One methionine on the anti-sigma F factor antagonist, a regulator of bacterial sporulation, sat against a whole stretch of our starting nanobody's CDR3, meeting both backbone and side chains. It belonged to a mostly helical site, with a hydrophobic patch bordered by arginines and lysines.

The target: MKIEFQKKSSALIVKIQGEIDHHCAAIIREKIEKEYQKSDTKNLVFDFEFVTFMDSSGIGMVIGRYKNVLAYGGKTAVVNANEKVSKIFQMAGMQKIIPQYQSVAEALQQMGGVKNAV

The starting nanobody: QVQLQESGGGLVQPGGSLTLSCAASGYTGDLFSMGWFRQAPGKENEGVAAILTFTDITTYADSVKGRFTISRDNAKDTVYLRMNSLKPEDTAIYYCASNVFLANLSVNLAYWGQGTQVTVSS

Predicted structure:
């Protein structure tokens, strides 16, 4: 499992590679929490392009970040999830809460990007 | 590192009511749902109801729709199952579970409570 961060348009882009399971979910949570506070961003985008597997611990990690981001008035999105990851997200009921998009660019556009910084 | 503790089971007559509670403790911030399963003697474990931890979106098994209501109290990390119009067929050990998938009342990795017995008998 590998995690990378990018700041773009007042959003923290979180790119994860490999499996998001009970072995690494807490580590991923801690790294995101640290980077989110440090980056002074509002929105959060999970880029799942290279995520090969996700279990219920991974879903829980995602919803935990959504709740934290929401407490600061931010939005959360998922992009580039494969069919299997997208289906487990749907089975958990998360599609009603966290939108999925086809790209980082689309997610940033739908989140309204930077509202007061033109 | 989540612990689940059920309470509220007991003996009740057919047509009666009972409310089960499940309190979660430990790190609960990454739970996406909580729910109830039951296992009757000689039967497989079956999903009963589930609720998301951050909204009031719920799912029920067809056998309990209209009779059972799941609800939550986020301040206490507690989920309730209000069971009305109880039937002998509802007799089972009821288990609280974390991270129940709402689409089909299933789990793949869950924390489980110890179970509480509900007996519906005249």

Every structure and outcome here was computed by comparing predicted interfaces, and none was measured. Numbering runs sequentially along each chain, without antibody conventions. Mutations are always in the binder, and each mutant was built on and compared with the template, the best design up to that point.

The first mutant was Y27D, in CDR1, where the tyrosine rested against the target's R29. Per the model, it probably did not alter affinity. The aspartate formed a salt bridge with R29, perhaps an even trade for the lost ring, and the template stayed as it was.

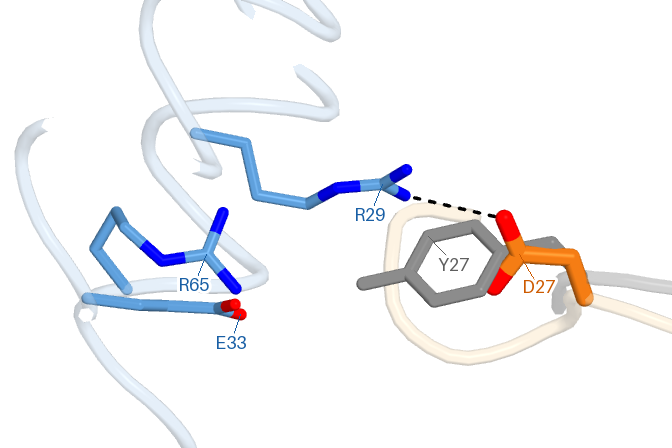
Y27D beside the target's R29, E33 and R65, with the old side chain in gray, the new one in orange and target residues in blue. In every panel, a dashed line is a polar contact in that particular model; the text goes by what most predictions agree on, which may be fewer bonds.

Y27L replaced the same R29 contact with an aliphatic side chain. Binding-wise, this mutant was predicted to be unchanged. The leucine found no lasting partner, which suggested that the interface depended little on position 27. The tyrosine stayed.

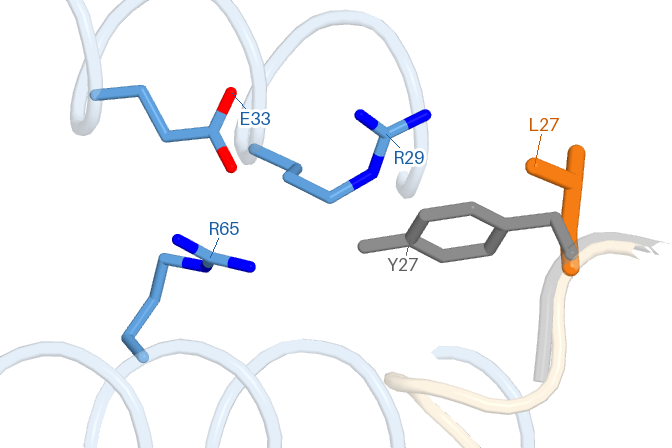
Y27L with the target's R29, E33 and R65.

L52F+L109I changed two leucines. L52, in CDR2, only grazed the target's A92 and G93, while L109, in CDR3, lay against H22 and D55 and hydrogen-bonded to S56 through its backbone. The model suggested that the pair left affinity where it was. F52 reached the target's G93 and M94, while I109 lost D55 and the binder's D30 lost its salt bridge to R65. Gains and losses may have cancelled, and neither mutation was kept.

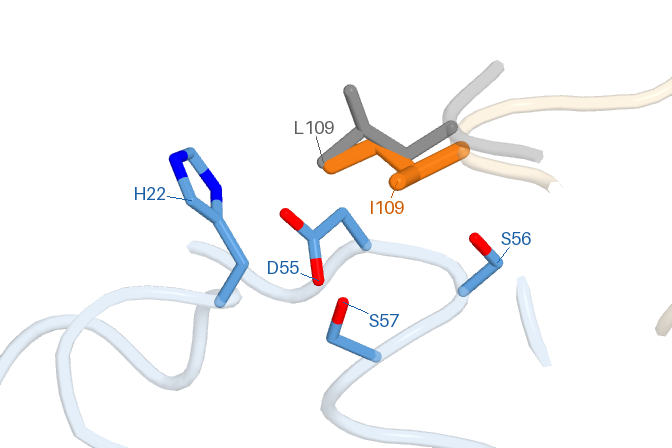
L109I with the target's H22, D55, S56 and S57.

D30E lengthened a CDR1 acid that paired with the target's R29 and R65 and lay over G60 and M61. The predicted effect on binding was a probable wash. Glutamate kept all of these except R65, so one arginine partner seemed to be enough. The template kept D30.

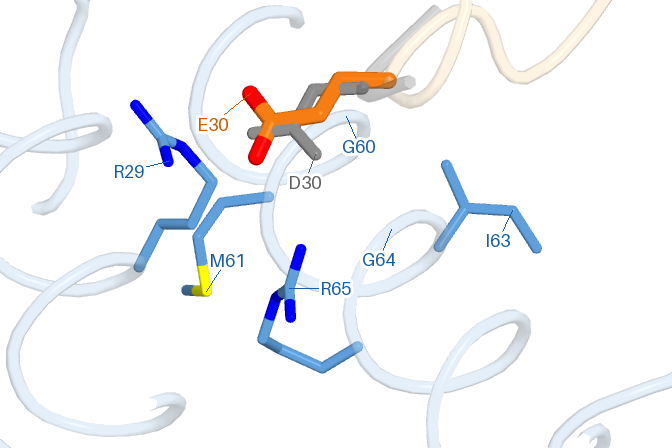
D30E among the target's R29, G60, M61, I63, G64 and R65.

F32M removed a CDR1 ring nestled among the target's S56, I59, I63 and A92. It yielded a binder expected to grip just as firmly as the template. Methionine lost I63, but the binder's L52 picked that contact up. A flexible hydrophobic chain could apparently stand in for the ring, though it was not adopted.

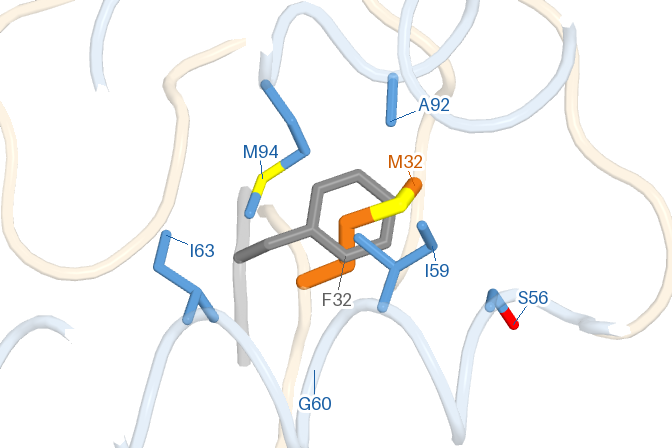
F32M among the target's S56, I59, G60, I63, A92 and M94.

S106T+N108E altered CDR3, where S106 brushed the target's M91 and N108 hydrogen-bonded to both the side chain and backbone of S56. In the model, this mutant might well bind more tightly, and it became the template. T106 made no stable contact, while E108 kept the bond to the S56 backbone and settled against D55. An acid beside an acid is no obvious gain, so the contacts gave little explanation, and the credit belonged to the pair.

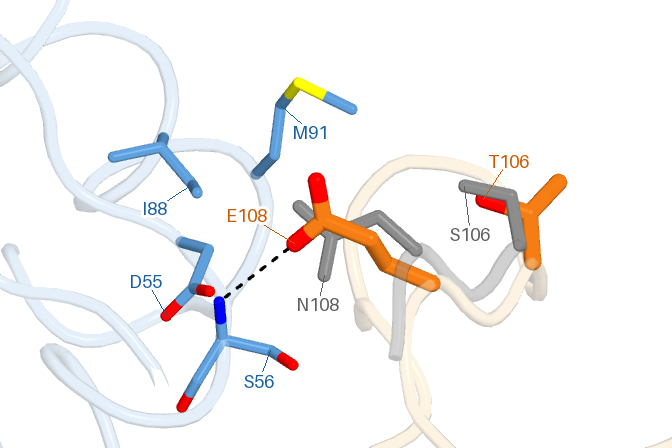
S106T+N108E with the target's D55, S56, I88 and M91.

E108R reversed the charge of the residue now touching D55 and the S56 backbone. Per the model, it probably lowered affinity. Arginine might have been expected to pair with the target's D55, but it lost both contacts and only skimmed S56, I88 and M91. It was likely too long for the spot, and E108 remained.

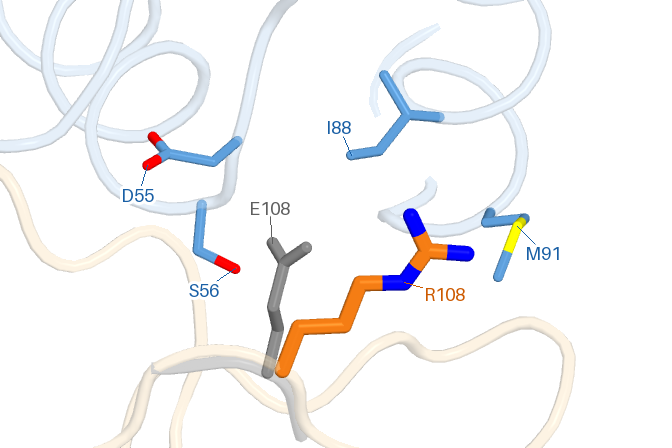
E108R with the target's D55, S56, I88 and M91.

F54I trimmed a CDR2 ring that leaned on the target's I63, Y66 and K67. Predicted binding was improved, making this the new template. Isoleucine held those partners and reached I97, and the binder's Y27 gained a hydrogen bond to R65. A smaller side chain may have let the loops seat more comfortably.

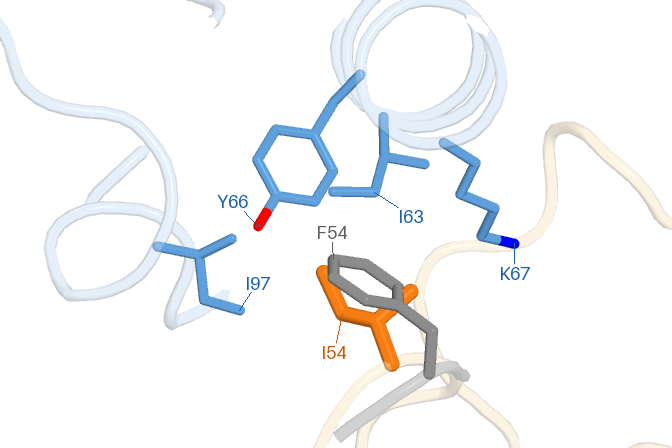
F54I against the target's I63, Y66, K67 and I97.

G29H added a side chain to a CDR1 position that had only a backbone hydrogen bond to the target's K67. The model suggested that it left affinity higher than before, and it joined the template. Histidine preserved that bond, lay against G64 and K67, and hydrogen-bonded to N68 and the G64 backbone, although Y27 let go of R65. Having no side chain, the target's G64 probably left room for a flat, polar ring.

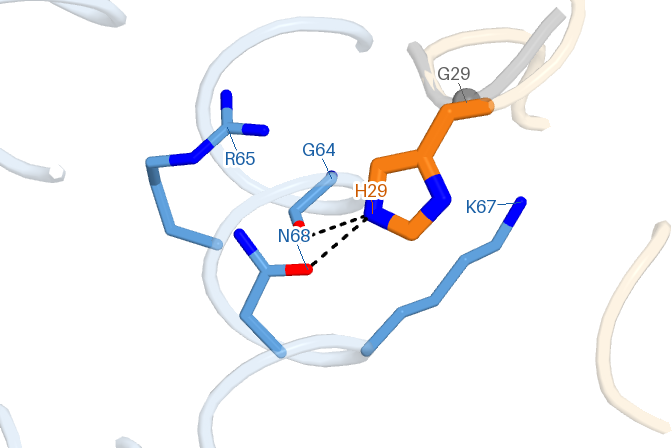
G29H with the target's G64, R65, K67 and N68.

F32L+L102M combined changes in CDR1 and CDR3. F32 by now touched the target's M94 as well as S56, I59, I63 and A92, and L102 made a backbone-to-backbone hydrogen bond with M91. The prediction was a large impairment, and the pair was dropped. The model could not place this binder reliably, so there were no contacts to interpret and no way to divide the blame from this mutant alone.

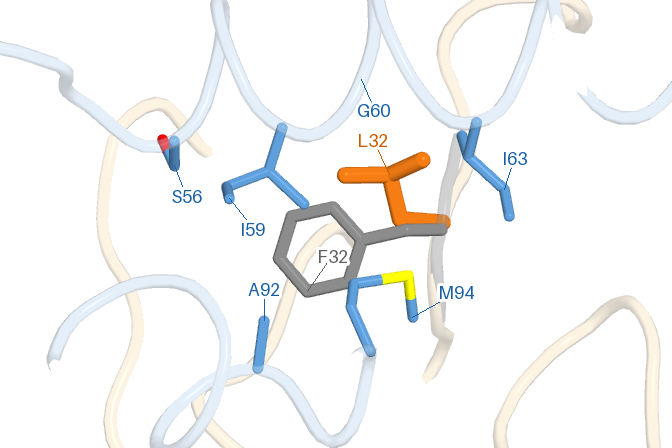
F32L among the target's S56, I59, G60, I63, A92 and M94, with the mutant laid onto the template's pose.

Y27R+L102Y changed the tyrosine on the target's R29 and the leucine bonded to the M91 backbone. It yielded a binder predicted to grip less firmly, and was set aside. Y102 kept its backbone bond, touched G93 and K96 and hydrogen-bonded to K96, but the binder's L52 lost M94 and I97. R27, meanwhile, put a positive charge close to R29. Repulsion would fit the earlier tolerance of aspartate and leucine there, though the tyrosine could also have been responsible.

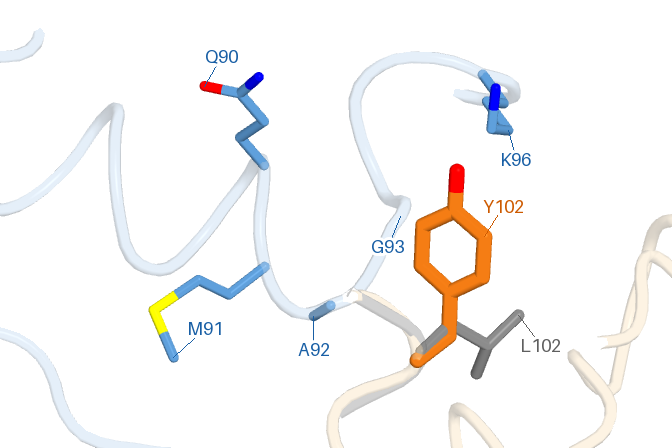
L102Y with the target's Q90, M91, A92, G93 and K96.

E108Q neutralized the glutamate that met the target's D55 and S56 backbone. Taken alone, it might well bind as tightly as the template, by the model's estimate. Glutamine made the same contacts, suggesting that size and hydrogen bonding mattered more here than negative charge. E108 was retained.

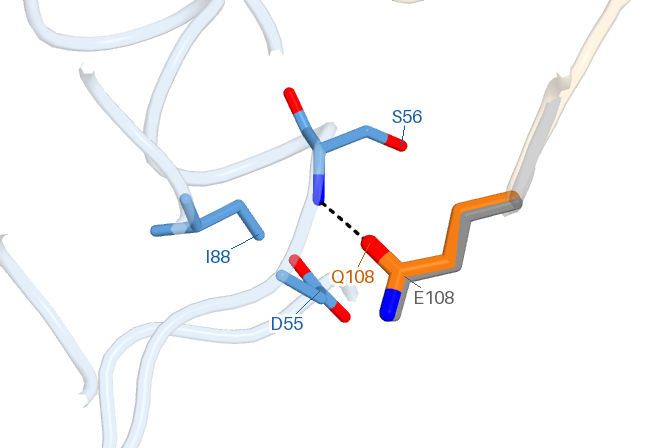
E108Q with the target's D55, S56 and I88.

I54E put an acid in place of the isoleucine touching the target's I63, Y66, K67 and I97. Per the model, it probably left affinity unaltered, so I54 stayed. Glutamate touched only K67, while the neighboring binder residue T53 moved against I63 and K67. Position 54 apparently did not need to be hydrophobic, and the earlier gain may have come mostly from shedding the ring.

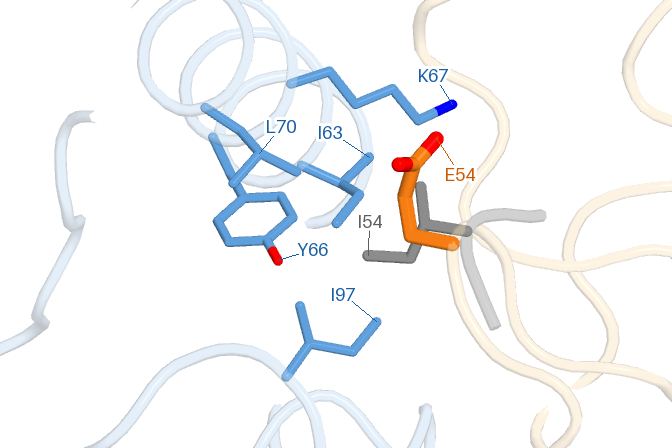
I54E with the target's I63, Y66, K67, L70 and I97.

D30P+I54L changed that isoleucine along with the aspartate that sat on the target's G60 and paired with R65. Binding-wise, the mutant was predicted to be severely impaired, and it was discarded. P30 lost the salt bridge and hardly reached G60, and L54 kept only I63 and K67. The binder's Y27 also left R29, and H29 left G64. Proline may have distorted CDR1, a reasonable suspicion given that position 54 tolerated glutamate, but neither mutation was tested alone.

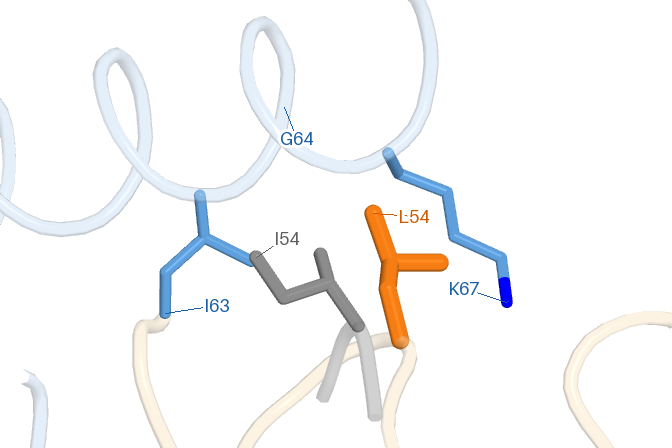
I54L with the target's I63, G64 and K67, with the old binder laid onto the new pose.

A103E enlarged a CDR3 alanine that touched the target's M91 and shared a backbone hydrogen bond with it. The model suggested that affinity stayed where it was, and the template kept alanine. Glutamate preserved the M91 contacts and added a salt bridge to K87 and a hydrogen bond to Q90. Such polar contacts may barely repay the cost of displacing water.

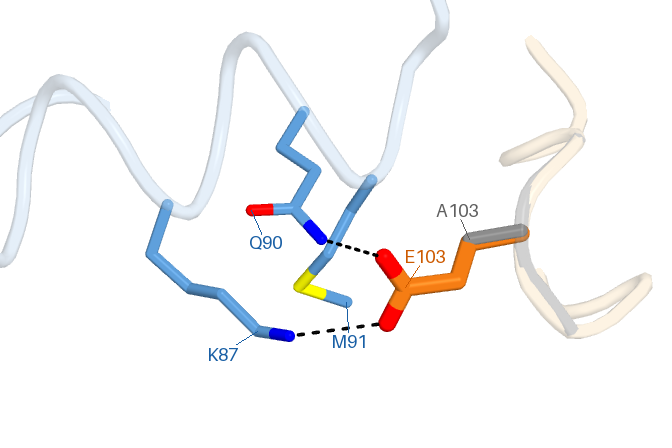
A103E with the target's K87, Q90 and M91.

F32L, now on its own, replaced the ring among the target's S56, I59, I63, A92 and M94. The predicted result was a large impairment, enough to account for F32L+L102M without involving methionine, and F32 stayed. Leucine lost only S56, while the binder's L31 lost its backbone bond to K67 and L52 lost M94. Since methionine had been tolerated on the starting template, the likely problem was leucine's shorter, branched shape.

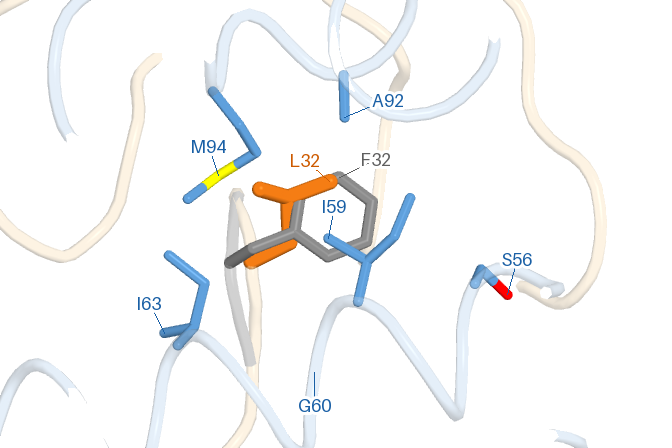
F32L among the target's S56, I59, G60, I63, A92 and M94.

The best design overall carried G29H+F54I+S106T+N108E. It had a confidently modelled interface and was predicted to bind far better than the starting nanobody.

Its sequence: QVQLQESGGGLVQPGGSLTLSCAASGYTHDLFSMGWFRQAPGKENEGVAAILTITDITTYADSVKGRFTISRDNAKDTVYLRMNSLKPEDTAIYYCASNVFLANLTVELAYWGQGTQVTVSS

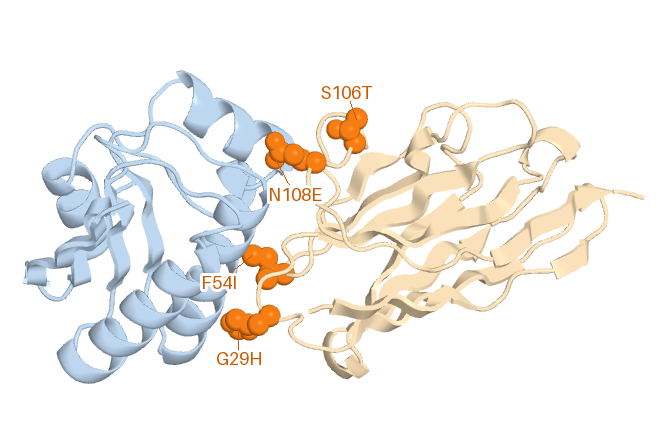
The final complex, with the target in pale blue, the binder in pale orange and side chains that differ from the start as orange spheres.

So what did this target want? The predictions favored a hydrophobic residue with enough reach at binder position 32, phenylalanine or possibly methionine, to fill the patch around the target's S56, I59, I63 and A92. They favored histidine at 29, against G64, K67 and N68, and isoleucine or glutamate over phenylalanine at 54. Position 108 suited glutamate or glutamine, able to reach D55 and the S56 backbone. The best design also kept an acid at 30 near R65, the backbone bonds from 102 and 103 to M91, and the untested F101 beside I88 and M91.

The predictions argued against leucine at 32 and arginine at 108. Proline at 30 and arginine at 27 were also suspect, though each appeared only alongside a second mutation. New salt bridges from 27 or 103 brought no predicted gain, so at this site a good fit seemed to count for more than an extra charge pair.